The target was an HTH gntR-type domain-containing protein from Nonomuraea, possibly just one domain of it. The site was a patch of helices with adjoining strand and loop residues, and the binder was a nanobody.

Target sequence: MSGRGTFVGPEDVPRVSRTVRPYERIAADIAQRIRAGELRPDFPIPSETTLMQQYDVAKGTVRRAVALLRGQGWVFTVEKRGSYVSQSEDWPEG

Starting nanobody: QVQLQESGGGLVQAGGSLRLSCAASGSLSDDAIMGWYRQAPGKQREFVAISYEDFTHYAGSVKGRFTISRDNAKNTVYLQMNSLEPEDTAVYYCNVVDGSKQYWGQGTQVTVSA

Predicted starting complex, target first:
Amino acid sequence: MSGRGTFVGPEDVPRVSRTVRPYERIAADIAQRIRAGELRPDFPIPSETTLMQQYDVAKGTVRRAVALLRGQGWVFTVEKRGSYVSQSEDWPEG
Amino acid sequence: QVQLQESGGGLVQAGGSLRLSCAASGSLSDDAIMGWYRQAPGKQREFVAISYEDFTHYAGSVKGRFTISRDNAKNTVYLQMNSLEPEDTAVYYCNVVDGSKQYWGQGTQVTVSA
């Protein structure tokens, strides 16, 4: 029962929802990296494992972020190959 | 080959509700994303909601008022739209993303009168 002492200032940290904000933040960041030219059309986005490491999140959070990017038109998925940046014509406007 | 059939659009007064349906014919993989977009006159098409497995996500402008759900046995996605506002007036499009393929419905008109 001695782990309580590591609880310094939990109220000082922004509350992070377990379901919505992390995957939404990650999807928005990846979309911006695509717009900025860091992640380029027809090239793969980083792997799930790499994204987990880059954003310090669980696999499920990464899969939800990628699903959002796929649904929005930023990326497409090739079975057993991964997810790739869509051509700029397919990007959502905005 | 997947075809999408939308229904449920119409004219409704502000504050009212509508339920849209979209049935997909043909085969979809377990990894398919089903969702809704909308396009108002003179505006760009915008994201409304998606459903992927047990995960759902909503545009900020509809969160709390709209609910997406799906019936995998019928390959059908629904959009329950509550507390409708005139700004929700648009053609609503069903969208399915399955692997590298993307499918769109023909759209159903939703008109919300003041």

Nobody measured binding here, so every structure and outcome is a computed prediction. Numbering is sequential along each chain, and all mutations are in the binder.

At the start, binder I33, I50, Y52, F55 and H57 covered the helical surface around target Y23, A67 and L68. Binder D31 formed a salt bridge with target R70, while binder Y37 and S100 hydrogen-bonded to the target backbone at G71 and T77, respectively. Each variant was made from the baseline, meaning the best design so far, and compared with it.

After G99S, predicted binding deteriorated. This CDR3 glycine had only grazed target R70 and T77, yet with serine the nanobody could not be placed reliably. The loop may depend on glycine's small size or backbone freedom.

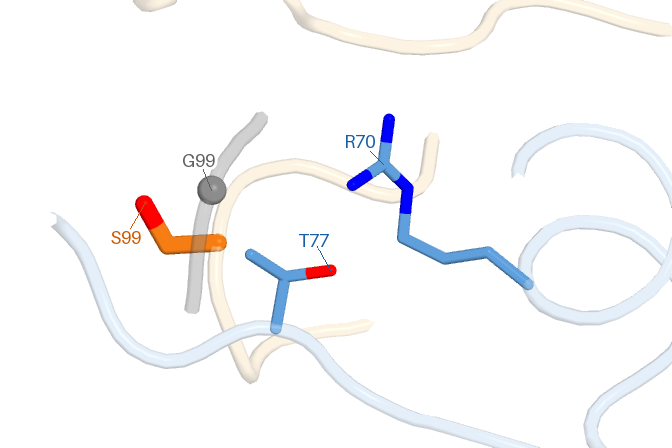
G99S near target R70 and T77, with the old side chain in gray, the new one in orange and target residues in blue. These views use one predicted model apiece and draw its polar contacts as dashes; the description keeps to bonds found in a majority of the models.

With D30S, modelled binding stayed about level with the baseline. Neither aspartate nor serine made a lasting target contact from this CDR1 position, and the mutation was not kept.

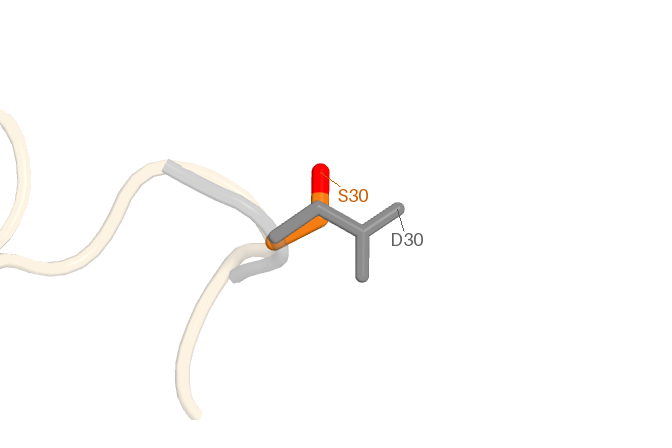
D30S, with no target residue near enough to be drawn.

The F55E variant was predicted to perform worse than the baseline. The CDR2 phenylalanine had rested against target Y23, R64 and A67, and glutamate left no dependable binding mode. Despite the nearby arginine, this patch probably suits a nonpolar ring better than a negative charge.

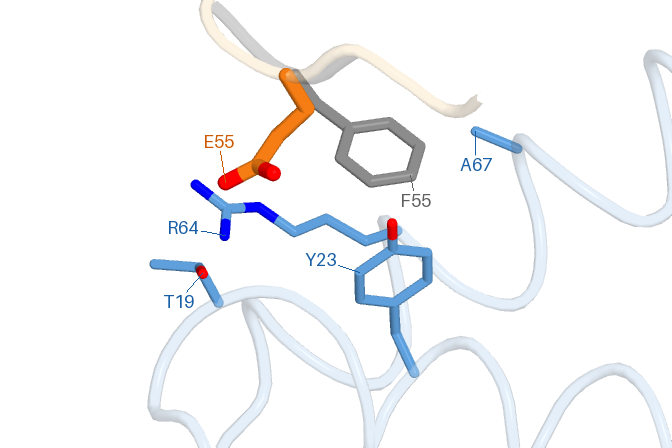
F55E laid onto the earlier design's pose, with target T19, Y23, R64 and A67.

Q102R was a large computed improvement and became the baseline. Glutamine at this CDR3 position had no stable contact, whereas arginine hydrogen-bonded to the backbone of target R70 and G71. Carbonyls at the end of a helix often lack partners, and a long, positively charged donor is likely a good match for them.

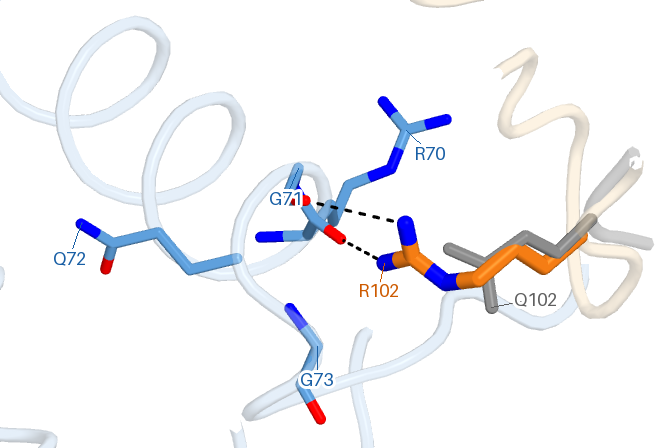
Q102R beside target R70, G71, Q72 and G73.

D31N+I33T+I50D gave a large predicted regression from the new baseline. Binder D31 had formed salt bridges with target R63 and R70, binder I33 had lain against target A67 and R70, and binder I50 against target L68 and G71. No convincing complex emerged afterwards. Making nonpolar contact residues polar is a plausible cause, but no single mutation can be blamed.

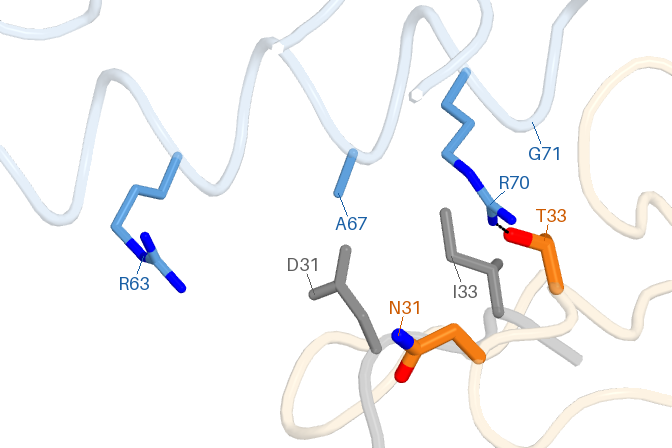
I33T and D31N with target R63, A67, R70 and G71.

After S100P, predicted binding improved, and the proline was carried forward. The CDR3 serine's main-chain hydrogen bond with target T77 gave way to packing against target F76. Nonpolar contact with that aromatic ring may have been worth more than the lost bond.

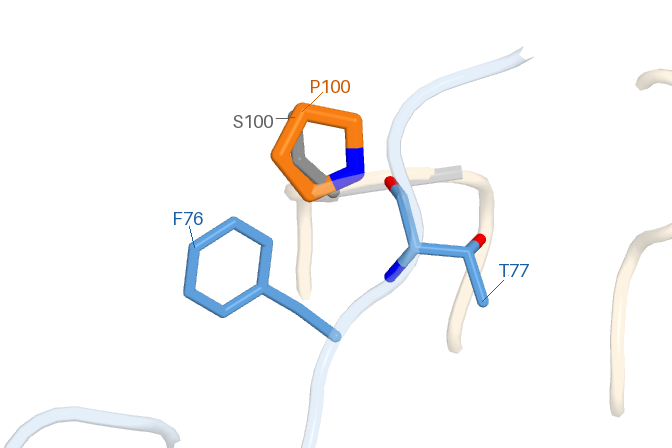
S100P beside target F76 and T77.

With G99R, modelled binding fell far below the baseline. Glycine had brushed target R70, F76 and T77, and arginine settled against target T77 and E79. Meanwhile, binder P100 lost target F76, and binder D31 lost its backbone hydrogen bond to target R70. Fitting a side chain here seems to have disturbed more useful contacts.

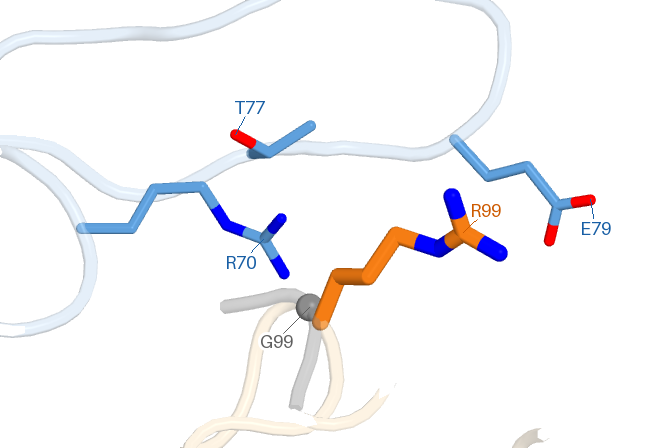
G99R with target R70, T77 and E79.

The I33V+V97A+P100T variant was predicted to outperform the baseline and replaced it. Each position kept its partners: binder V33 against target A67 and R70, binder A97 just reaching target R70, and binder T100 on target F76. Elsewhere, binder Y37 gained packing with target Q72, while binder R102 lost its bond to the target G71 backbone. These shifts did not reveal which mutation helped.

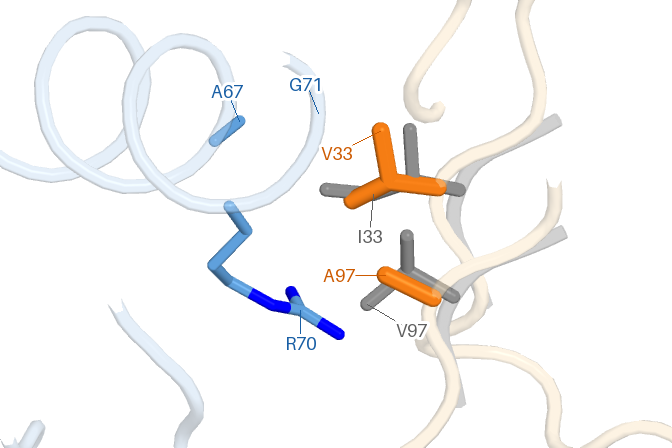
I33V and V97A with target A67, R70 and G71.

D31Q+D54L+G99S was a computed setback. Binder Q31 kept the backbone hydrogen bond to target R70 but lost the salt bridge. Binder L54 gave up a faint contact with target R64, and binder S99 skimmed the same residues as glycine had. G99S was a suspect, having hurt on its own earlier.

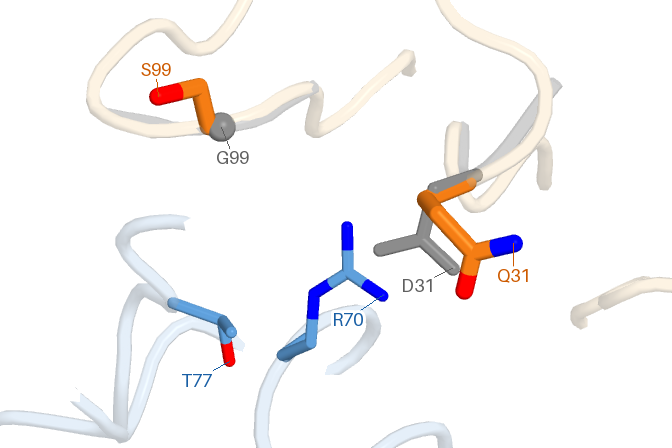
D31Q and G99S with target R70 and T77.

D31Q alone brought essentially no predicted change from the baseline and was not adopted. Again the salt bridge to target R70 disappeared while the backbone hydrogen bond survived. The charge pair therefore looked dispensable, which points to D54L, G99S or the combination as the cause of the preceding setback.

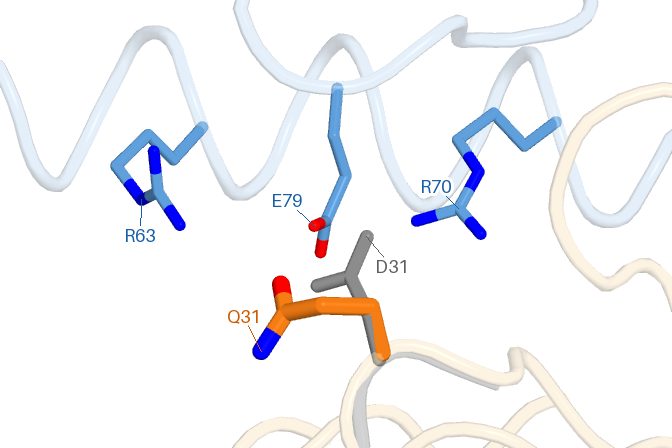
D31Q with target R63, R70 and E79.

After I50A+Y52A+F55Y, predicted binding deteriorated sharply. The original CDR2 residues had together covered target Y23, R64, A67, L68 and G71, and the variant had no reliable placement. The alanines probably removed too much packing surface, although the added hydroxyl at binder position 55 could also have contributed.

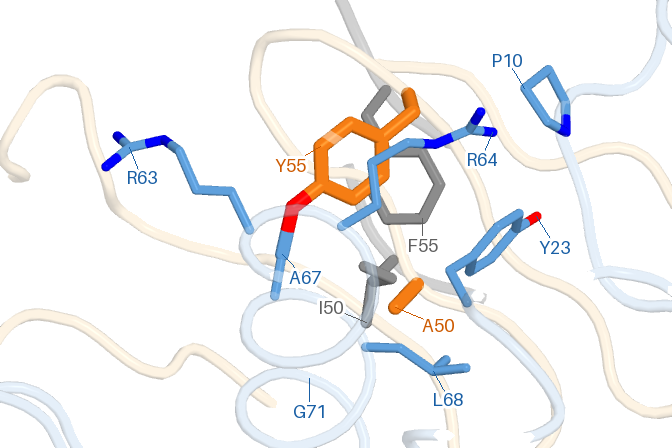
F55Y and I50A with target residues including Y23, R64, A67, L68 and G71.

With D98K, modelled binding declined relative to the baseline. Both CDR3 residues made only glancing contact with target R70, and binder A97 even gained a backbone hydrogen bond to it. The contacts do not explain the decline, though a positive charge near that arginine may be unfavorable.

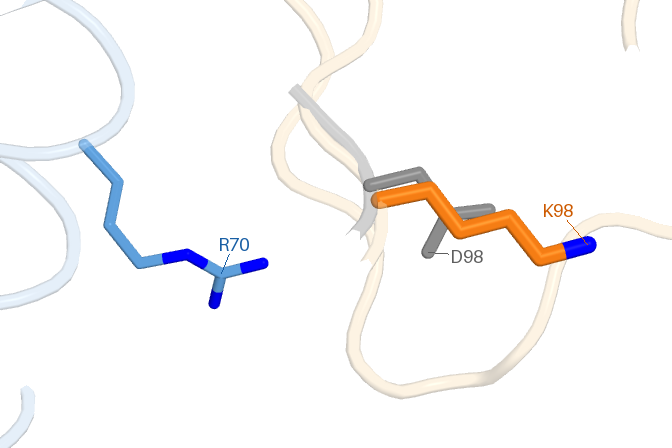
D98K beside target R70.

The I50Y variant was predicted to perform far worse than the baseline. Isoleucine had sat against target L68 and G71. Tyrosine instead lay against target G71 and Q72 and hydrogen-bonded to the G71 backbone, as binder R102 now did again. However, the binder's framework residues Y37 and F47 both lost their packing with target Q72, suggesting that the larger ring crowded them out.

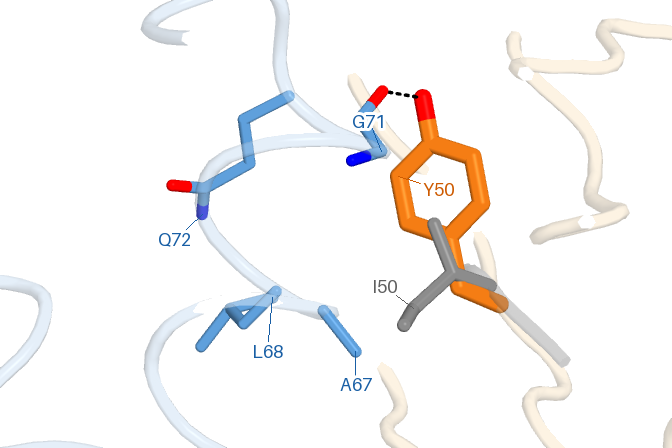
I50Y with target A67, L68, G71 and Q72.

D31Q+Y52I+H57Y was a large computed setback, with no trustworthy docked arrangement. Binder Y52 had covered target A67, while binder H57 had hydrogen-bonded to target Y23 and nestled against target Y23, E24 and L68. Since D31Q was neutral alone, one or both CDR2 mutations were the likelier cause.

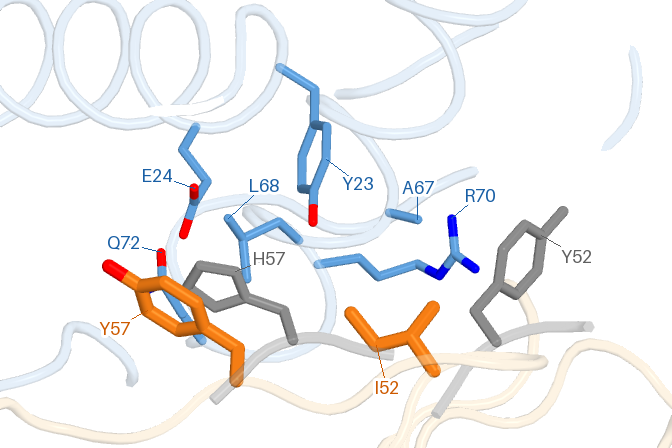
H57Y and Y52I with target residues including Y23, E24, A67 and L68.

I50V made little predicted difference, so the baseline kept isoleucine. The shorter valine only grazed target A67, L68 and G71. Binder F55 picked up contact with target L68, perhaps compensating, while binder V33 lost target A67.

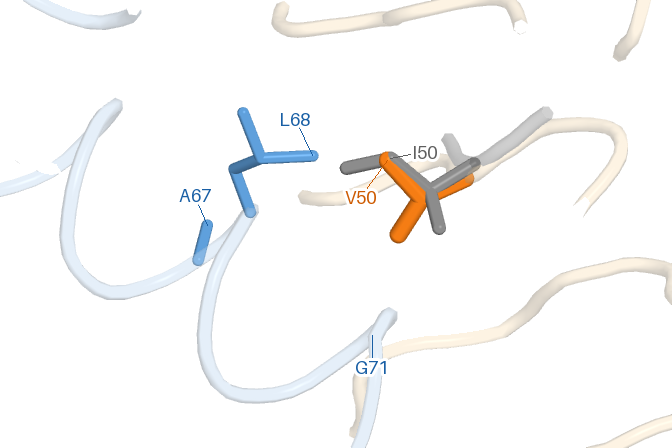
I50V with target A67, L68 and G71.

After Y52W, predicted binding remained comparable, and tyrosine stayed. Tryptophan retained the contact with target A67 and spread onto target R63 and R64. There was apparently room for a bigger ring, but the extra coverage brought no clear benefit.

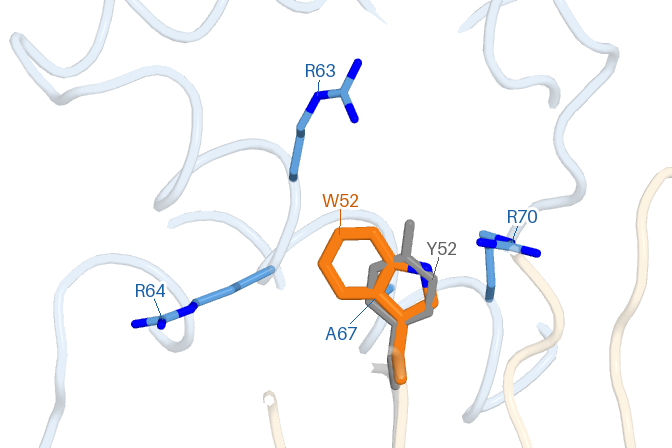
Y52W with target R63, R64, A67 and R70.

With D31W, modelled binding dropped below the baseline. The backbone hydrogen bond to target R70 remained and the salt bridge went. Binder Y37 also lost its packing with target Q72, while binder Q44 gained contact with target E93. Because glutamine had shed the same charge harmlessly, tryptophan's bulk or hydrophobicity was the more probable problem.

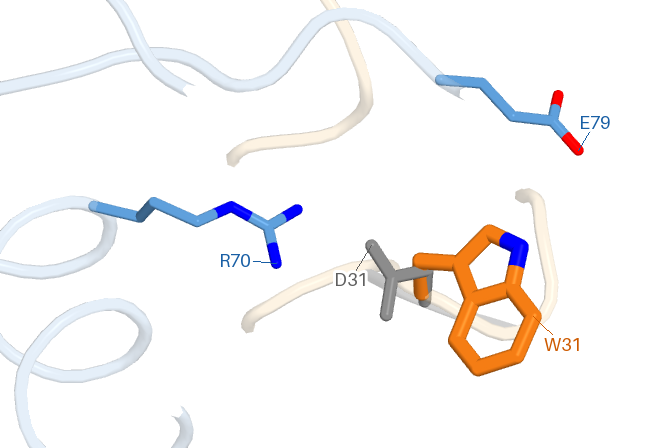
D31W with target R70 and E79.

The R102F variant was predicted to perform far worse than the baseline. Phenylalanine lay against target G71 and G73 but could not supply arginine's hydrogen bond to the target R70 backbone. New packing between binder A97 and target R70, and a main-chain bond between binder G99 and target T77, did not make up the difference. This supported the idea that the position needs a long, charged donor.

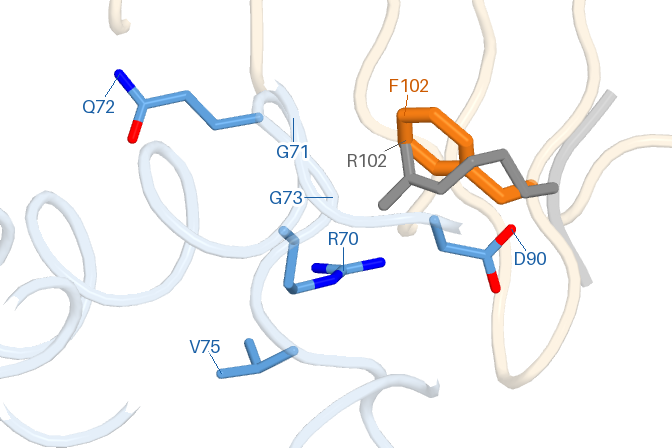
R102F with target R70, G71, Q72, G73, V75 and D90.

The best design overall carried I33V+V97A+S100T+Q102R relative to the start. It was predicted to bind far better than the starting nanobody, and its interface was modelled with confidence.

Final nanobody: QVQLQESGGGLVQAGGSLRLSCAASGSLSDDAVMGWYRQAPGKQREFVAISYEDFTHYAGSVKGRFTISRDNAKNTVYLQMNSLEPEDTAVYYCNVADGTKRYWGQGTQVTVSA

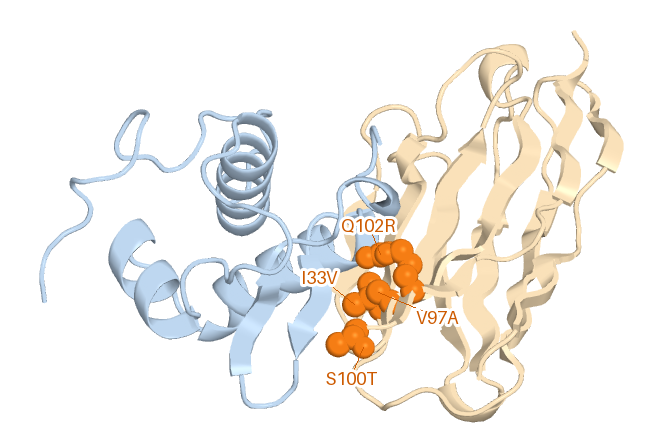
The whole final complex, with the target in pale blue, the binder in pale orange and side chains that differ from the start as orange spheres.

For this target, the predictions most clearly favor arginine at binder position 102, reaching the backbone at the helix end around target R70. They also favor a compact residue such as threonine or proline at binder 100, against target F76. Across the helical surface at target Y23, A67 and L68, they favor nonpolar and aromatic cover from the binder: valine or isoleucine at 33 and 50, tyrosine or tryptophan at 52, and phenylalanine at 55. Binder H57 also looks worth keeping for its bond to target Y23, though it was never changed alone, and binder Y37 and F47 appear to need room beside target Q72. Binder position 31 accepts aspartate or glutamine, with its backbone bonding to target R70.

In the binder, the predictions argue against replacing G99, putting bulky aromatics at 31, 50 or 102, placing lysine at 98, or making the CDR2 packing surface acidic or much smaller. Several variants gained contacts and still fared worse, so any new contact should be weighed against those it displaces.